# An antibody Fv against an Actinomycetes ribosome-associated protein

An arginine at the head of a loop's arginine-arginine-glycine-arginine stretch marked the site on the target, a ribosome-associated protein from Actinomycetes. The binder was an antibody Fv. All structures were computer models, and all effects on binding were predicted from them rather than measured.

Target sequence: MAGRIDAGDHRLSYSVGDPAPSLRPGRSGHDEPMRDVEIQDDSIRLGQFLKLADLAADGGDARELLGAGEVTVNGEPESRRGRQLVPGDVVTVGEDGVRVFAPGA

Starting design: VH: QVQLQQSGPRLVRPSQTLSLTCAISGDSITNLDHHWSWIRQSPSRGLEWLGRTPPRASVANKYAVSVESRITVNPDTSRNQFTLQLNSVTPEDTALYYCAREYDTEESEIGFDYWGQGTLVTVSS VL: QSALTQPASVSGSPGQSITISCTGTSSDIGLSNYVHWYQQHPDKAPKVLLYENSKRPSGVSSRFSGSKSGNTASLTISGLQAEDQADYHCQSDLRNGRIVFGGGTKLTVL

Here is the predicted structure of the unmutated complex.
Amino acid sequence: MAGRIDAGDHRLSYSVGDPAPSLRPGRSGHDEPMRDVEIQDDSIRLGQFLKLADLAADGGDARELLGAGEVTVNGEPESRRGRQLVPGDVVTVGEDGVRVFAPGA
Amino acid sequence: QVQLQQSGPRLVRPSQTLSLTCAISGDSITNLDHHWSWIRQSPSRGLEWLGRTPPRASVANKYAVSVESRITVNPDTSRNQFTLQLNSVTPEDTALYYCAREYDTEESEIGFDYWGQGTLVTVSS
Amino acid sequence: QSALTQPASVSGSPGQSITISCTGTSSDIGLSNYVHWYQQHPDKAPKVLLYENSKRPSGVSSRFSGSKSGNTASLTISGLQAEDQADYHCQSDLRNGRIVFGGGTKLTVL
Repeated sequence: MAGRIDAGDHRLSYSVGDPAPSLRPGRSGHDEPMRDVEIQDDSIRLGQFLKLADLAADGGDARELLGAGEVTVNGEPESRRGRQLVPGDVVTVGEDGVRVFAPGA
Repeated sequence: QVQLQQSGPRLVRPSQTLSLTCAISGDSITNLDHHWSWIRQSPSRGLEWLGRTPPRASVANKYAVSVESRITVNPDTSRNQFTLQLNSVTPEDTALYYCAREYDTEESEIGFDYWGQGTLVTVSS
Repeated sequence: QSALTQPASVSGSPGQSITISCTGTSSDIGLSNYVHWYQQHPDKAPKVLLYENSKRPSGVSSRFSGSKSGNTASLTISGLQAEDQADYHCQSDLRNGRIVFGGGTKLTVL
């Protein structure tokens, strides 16, 4: 999203999504297990993984998602497209979470 | 040609705030390929990374644990610059301070490919 | 936490090869941590010498090579020349997004 954070309370730490007050739960259990996405090597860069995992449509989309603070790695916001991911890492975009998987390389 | 030009006072008294500015030319502070850092150097500790601000304000800064309670890095996109504020300084904060550009894309991570000229800041009474 | 360990100084004669080590804990230098190297001449800012463990930027001589094994990264300079006399620093990009440097190595060319 364009670089201006207009929320006045967004002063620094951008580590947590804003949970709507009662999003939960009355949920009827349409929860899906986190999907695995297989990588070919021991690691992959985050920008490439977003495309591989269909979390971003293309490289430009991945750049914008990361720049907007919509991507987390292991629960922490990340903006670096070159961040290395290894098997077991969890990447989220919004509420959509994906785990990096390698079946023994 | 990318250049990082530093400015700010060279002498700061203990307990005051150290403030430095890094002005960027030949690149934009909002360029998504880059992140912007402050690094300092002293004879006793060598190079020490202090913190980074991302190209967009929607992502939080990251700071070194050793200074995270005292440091703020402020981007100013309208002036194409970023500042360091380090609060409550002591003589141990005496160092040569650099700003630097961190290059990081899905194709390569080059580390800090452009550095400012350095500002020697002395903290003493 | 972590300063990366480098020898404080290394020396060699013109034409020789030398190696500068950079050692960290497994969390500081591991499988997924890139190590970068910087050359710094007196009164100058550091300049990227090697990145991603072993890659050379355009304009850096092939006399400079790098490797990483276990928790140690190494910079090797072959065919030492007088202009190689400088300080050398290693950097590791930590998995939590923070960055650490080694203490630096002063290379003297005899």

Numbering is sequential along each chain. That arginine, target R80, lay against heavy H35 and D104. The heavy chain also covered the target's helical stretch around R63 to A68, while the light chain reached target R45, Q84 and D89. Each mutant was made from the current lead, initially the starting design.

## The heavy-chain loops around target R80

The mutant combining heavy L32I, D104E and T105S was expected to be a weaker binder than the start. Heavy L32 had rested on target R63, and heavy D104 had hydrogen-bonded to the backbone of target R81 and G82, while heavy T105 made only glancing contact. Although all three mutations were conservative, the mutant could not be placed reliably, leaving the cause unknown.

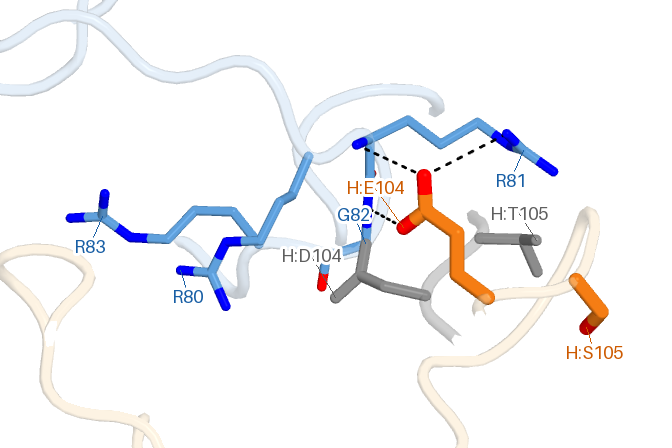
Heavy D104E and T105S beside target R80 to R83, with old side chains gray, new ones orange and target residues blue. Dashes in these pictures mark polar contacts in a single prediction; only those that persist from model to model count as bonds in the text.

Heavy R52S with S58D, both in CDR-H2, left predicted binding about the same. Heavy S52 removed a positive charge near target R80, but heavy D58 gave up the serine's hydrogen bonds to the backbone of target G67 and A68. The relief and the loss may have cancelled out.

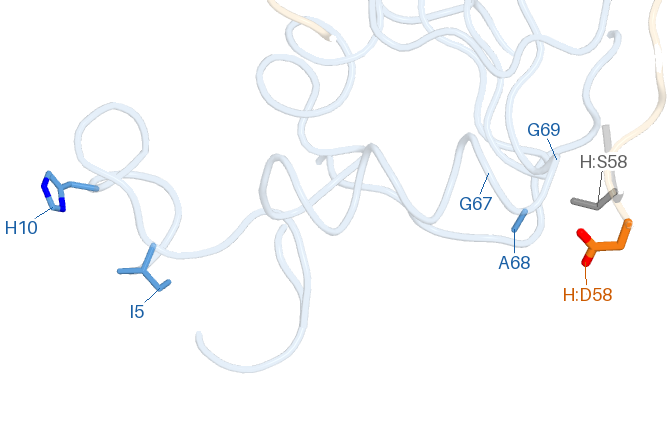
Heavy S58D near target G67, A68 and G69.

With heavy V59L, heavy E109R and light S32G, the design was expected to bind much like the current lead. Heavy residue 59 traded contact with target S79 for G67, and heavy R109 brought a like charge near target R80. A new hydrogen bond from the light G32 backbone to target Q84 may have offset that repulsion.

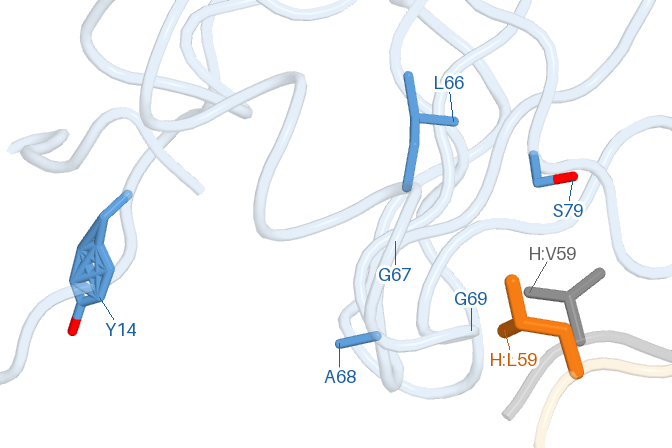
Heavy V59L among target L66 to G69 and S79.

Heavy V59A with E109Q was expected to be a far stronger binder and became the current lead. Where valine had pressed on target S79, alanine only brushed the surface, and neighbouring heavy A60 settled against target P77. Heavy Q109 stayed against target G82, which gained a backbone-to-backbone hydrogen bond with heavy T105. A smaller side chain and a neutral amide may together have let the loops seat more closely.

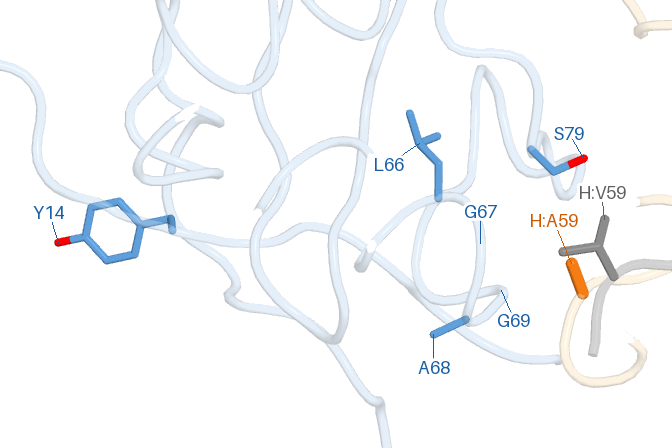
Heavy V59A among target L66 to G69 and S79.

## CDR-H3 and the surrounding loops

Heavy D104E, E106D and E107R together made no appreciable difference to expected binding. Heavy E104 lost the aspartate's hydrogen bonds to the backbone of target R81 and G82, while heavy D106 gained a possibly compensating salt bridge with target K51. Heavy residue 107 bonded to target R45 through its backbone, a contact that survived the charge reversal.

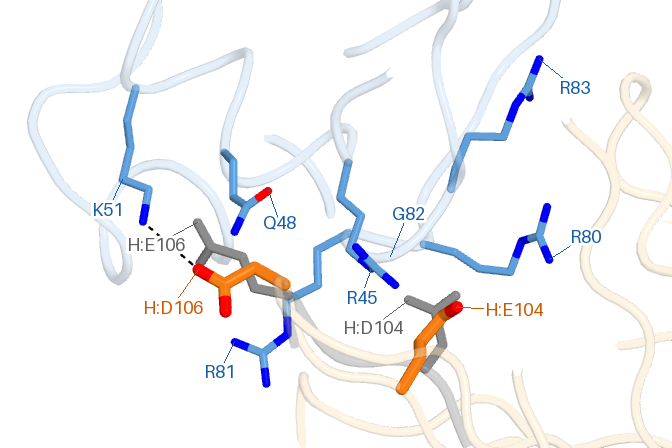
Heavy E106D and D104E with target Q48, K51 and R80 to R83.

Pairing heavy S58Y with light S32E was expected to give a weaker binder. Heavy S58 had hydrogen-bonded to the backbone of target G67, whereas the tyrosine found no lasting partner. The Fv adopted a different pose, with light residue 32 leaving target Q84 and placing its new negative charge beside target E64. Either mutation could have driven the move.

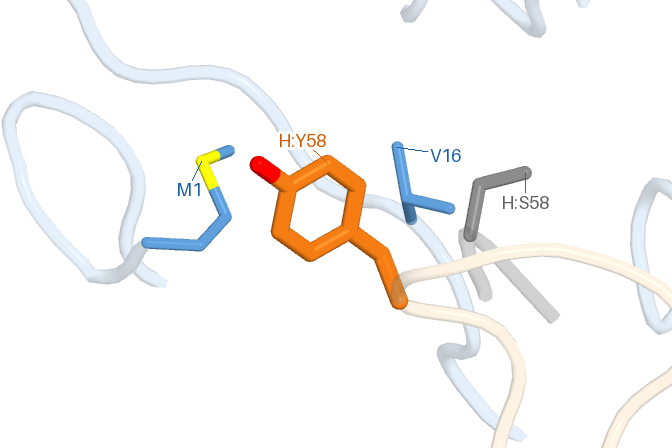
Heavy S58Y with target M1 and V16, the old binder laid onto the new pose.

The mutant carrying heavy A59V and S108R was expected to be a weaker binder than the current lead. The restored valine leaned on target S79 again, and heavy A60 lost contact with target P77, suggesting that valine propped the loop away. Heavy residue 108 only grazed target R45 as either serine or arginine.

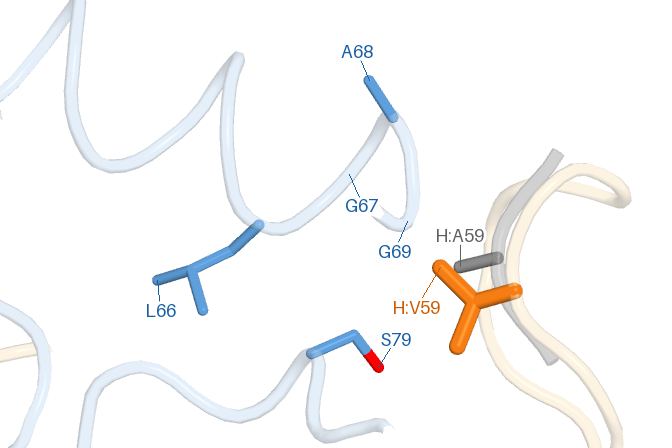
Heavy A59V beside target L66 to G69 and S79.

Heavy L32Q, heavy D33Q and light R95W gave what was expected to be a much weaker binder. They replaced the leucine resting on target R63 and removed two salt bridges, heavy D33 to target R81 and light R95 to target D89. Lost charge pairing was a plausible cause, but no dependable pose emerged to separate the mutations.

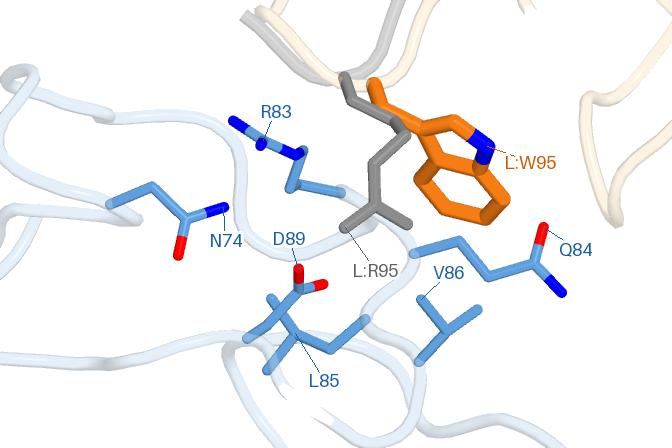
Light R95W near target R83 to V86 and D89.

## CDR-H3 beside target R45 and K51

On its own, heavy S108F was expected to make a far weaker binder. Like the serine, the phenylalanine hardly reached target R45, so local contacts did not explain the result. Heavy S58 lost its hold on target G67 and A68, hinting at an indirect effect.

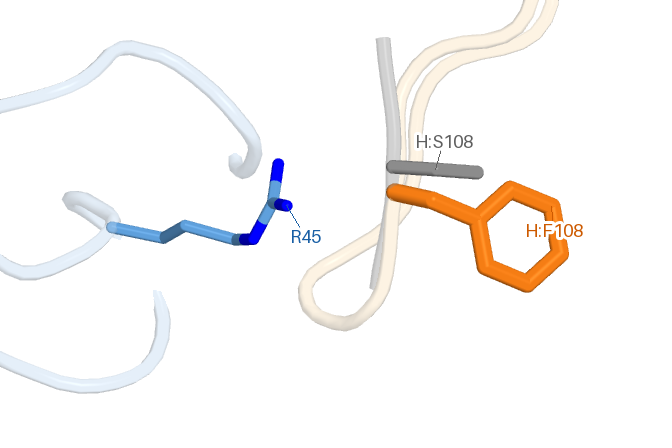
Heavy S108F next to target R45.

Heavy S108R alone was expected to give a stronger binder and was carried forward. The arginine still only skimmed target R45, but elsewhere light D93 gained a salt bridge with target R80, so the benefit was probably indirect. This mutant differed from the earlier heavy A59V and S108R pair only at position 59, which singled out valine as that pair's liability.

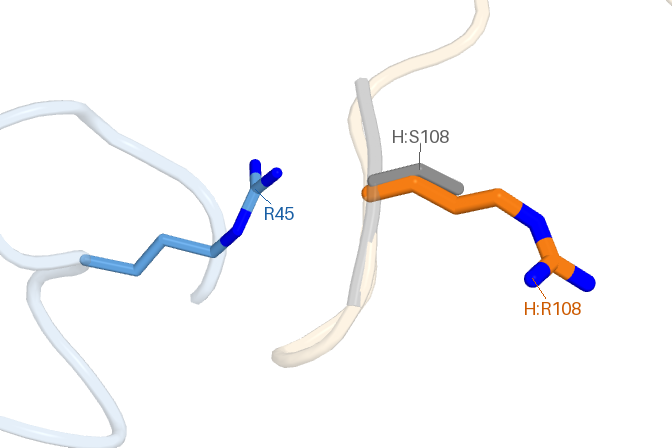
Heavy S108R next to target R45.

The heavy E106L mutant was expected to be a much weaker binder than this new lead. Leucine kept the glutamate's packing against target G47 and Q48 but could not replace its salt bridge with target K51. The bridge from light D93 to target R80 also disappeared. This basic patch seemed to need a negative charge as well as a matching shape.

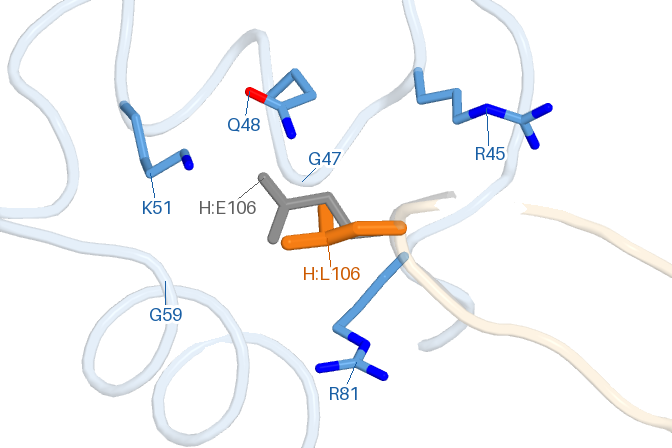
Heavy E106L among target R45, G47, Q48 and K51.

## The target helices and the Q84 edge

Combining heavy L32D, H35L and R56Y was expected to yield a weaker binder. Heavy D32 preserved the leucine's contacts, but heavy L35 lost the histidine's hydrogen bond to target S79, and heavy Y56 lost the arginine's salt bridge with target E64. All three positions still packed against the target, pointing to the missing polar contacts as the likely cost.

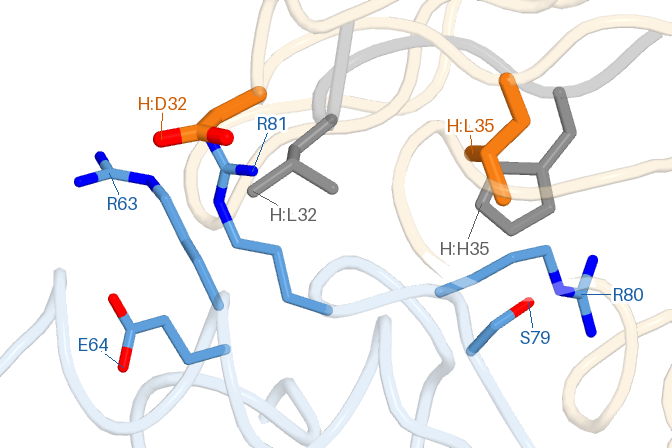
Heavy L32D and H35L with target R63, E64 and S79 to R81.

With heavy R56Y, D104S and E106L, the design was expected to be a far weaker binder. Salt bridges from heavy R56 to target E64 and from heavy E106 to target K51 were gone. Heavy S104 still bonded to the backbone of target G82, but no longer to that of R81. Since heavy E106L had been costly alone, the share of the other two remained unclear.

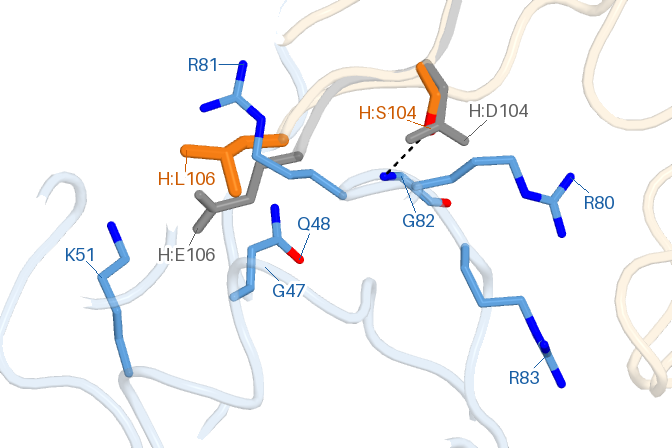
Heavy E106L and D104S with target Q48, K51 and R80 to R83, the old binder laid onto the new pose.

From heavy A60L, heavy E106D and light I29K, a much weaker binder was expected. Heavy L60 lost the alanine's contact with target P77, and heavy D106 paired with target R81 instead of K51. Light residue 29 had no consistent contact before or after. The pose shifted and heavy S58 let go of target G67 and A68, perhaps because leucine crowded CDR-H2.

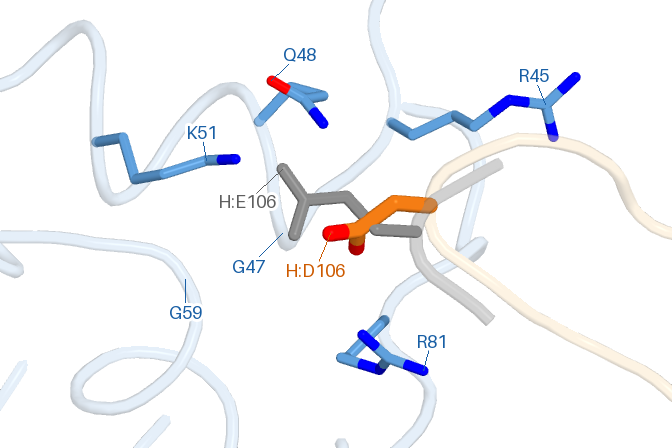
Heavy E106D among target R45, Q48, K51 and R81.

Heavy A57S with light L31G and S32G was expected to be a stronger binder and replaced the current lead. Both light residues gave up packing against target V86, but the backbones of light G32 and Y34 gained hydrogen bonds to target Q84. Heavy Q109 also bonded to the backbone of target G82, while heavy residue 57 still had no steady partner. The flexible glycines may have let CDR-L1 approach more closely, though no mutation was tested separately.

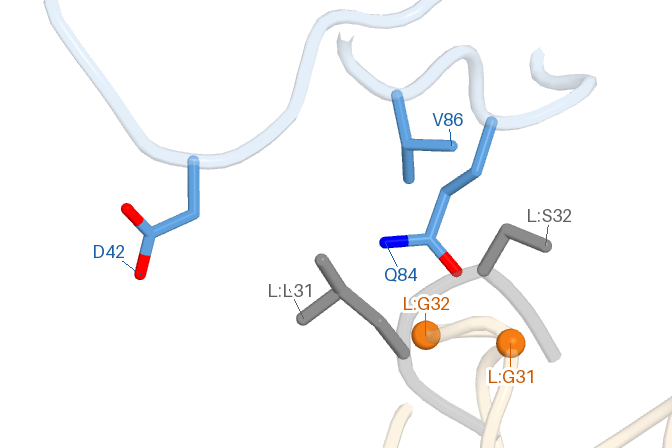
Light S32G and L31G near target D42, Q84 and V86.

## The whole interface

That last mutant was the best overall and was expected to be a far stronger binder than the start. It carried heavy A57S, V59A, S108R and E109Q, plus light L31G and S32G.

Final design: VH: QVQLQQSGPRLVRPSQTLSLTCAISGDSITNLDHHWSWIRQSPSRGLEWLGRTPPRSSAANKYAVSVESRITVNPDTSRNQFTLQLNSVTPEDTALYYCAREYDTEERQIGFDYWGQGTLVTVSS VL: QSALTQPASVSGSPGQSITISCTGTSSDIGGGNYVHWYQQHPDKAPKVLLYENSKRPSGVSSRFSGSKSGNTASLTISGLQAEDQADYHCQSDLRNGRIVFGGGTKLTVL

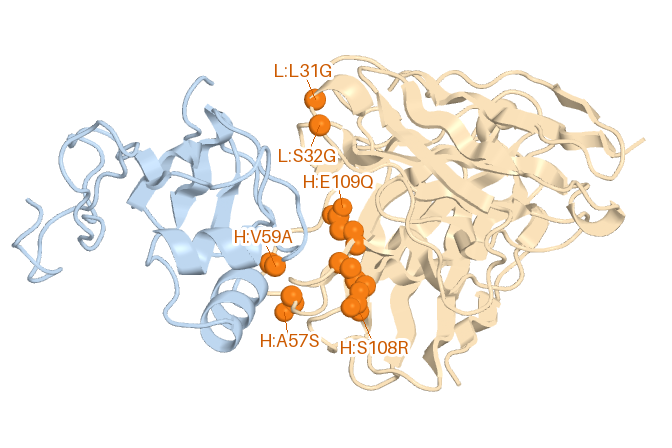
The final complex, with the target pale blue, the binder pale orange and side chains that differ from the start as orange spheres.

The predictions favored acidic side chains facing the target's basic residues. The clearest case was heavy E106 against target K51. The final model also paired heavy D33 with target R63 and R81, heavy E102 and light D93 with target R80, and light E52 with target R45. In return, basic heavy R56, heavy K62 and light R95 met target E64, E76 and D89, respectively.

They also favored a close fit to the target backbone, supplied by polar heavy S58, D104 and Q109. Alanine was preferred to valine at heavy 59, and arginine to serine or phenylalanine at heavy 108. Small residues at heavy 60 and light 31 and 32 were supported only by combined mutants. The changes to avoid were leucine at heavy 106, phenylalanine at heavy 108 and, less certainly, bulky residues at heavy 58 or 60 and combinations that stripped salt bridges from the rim of the site.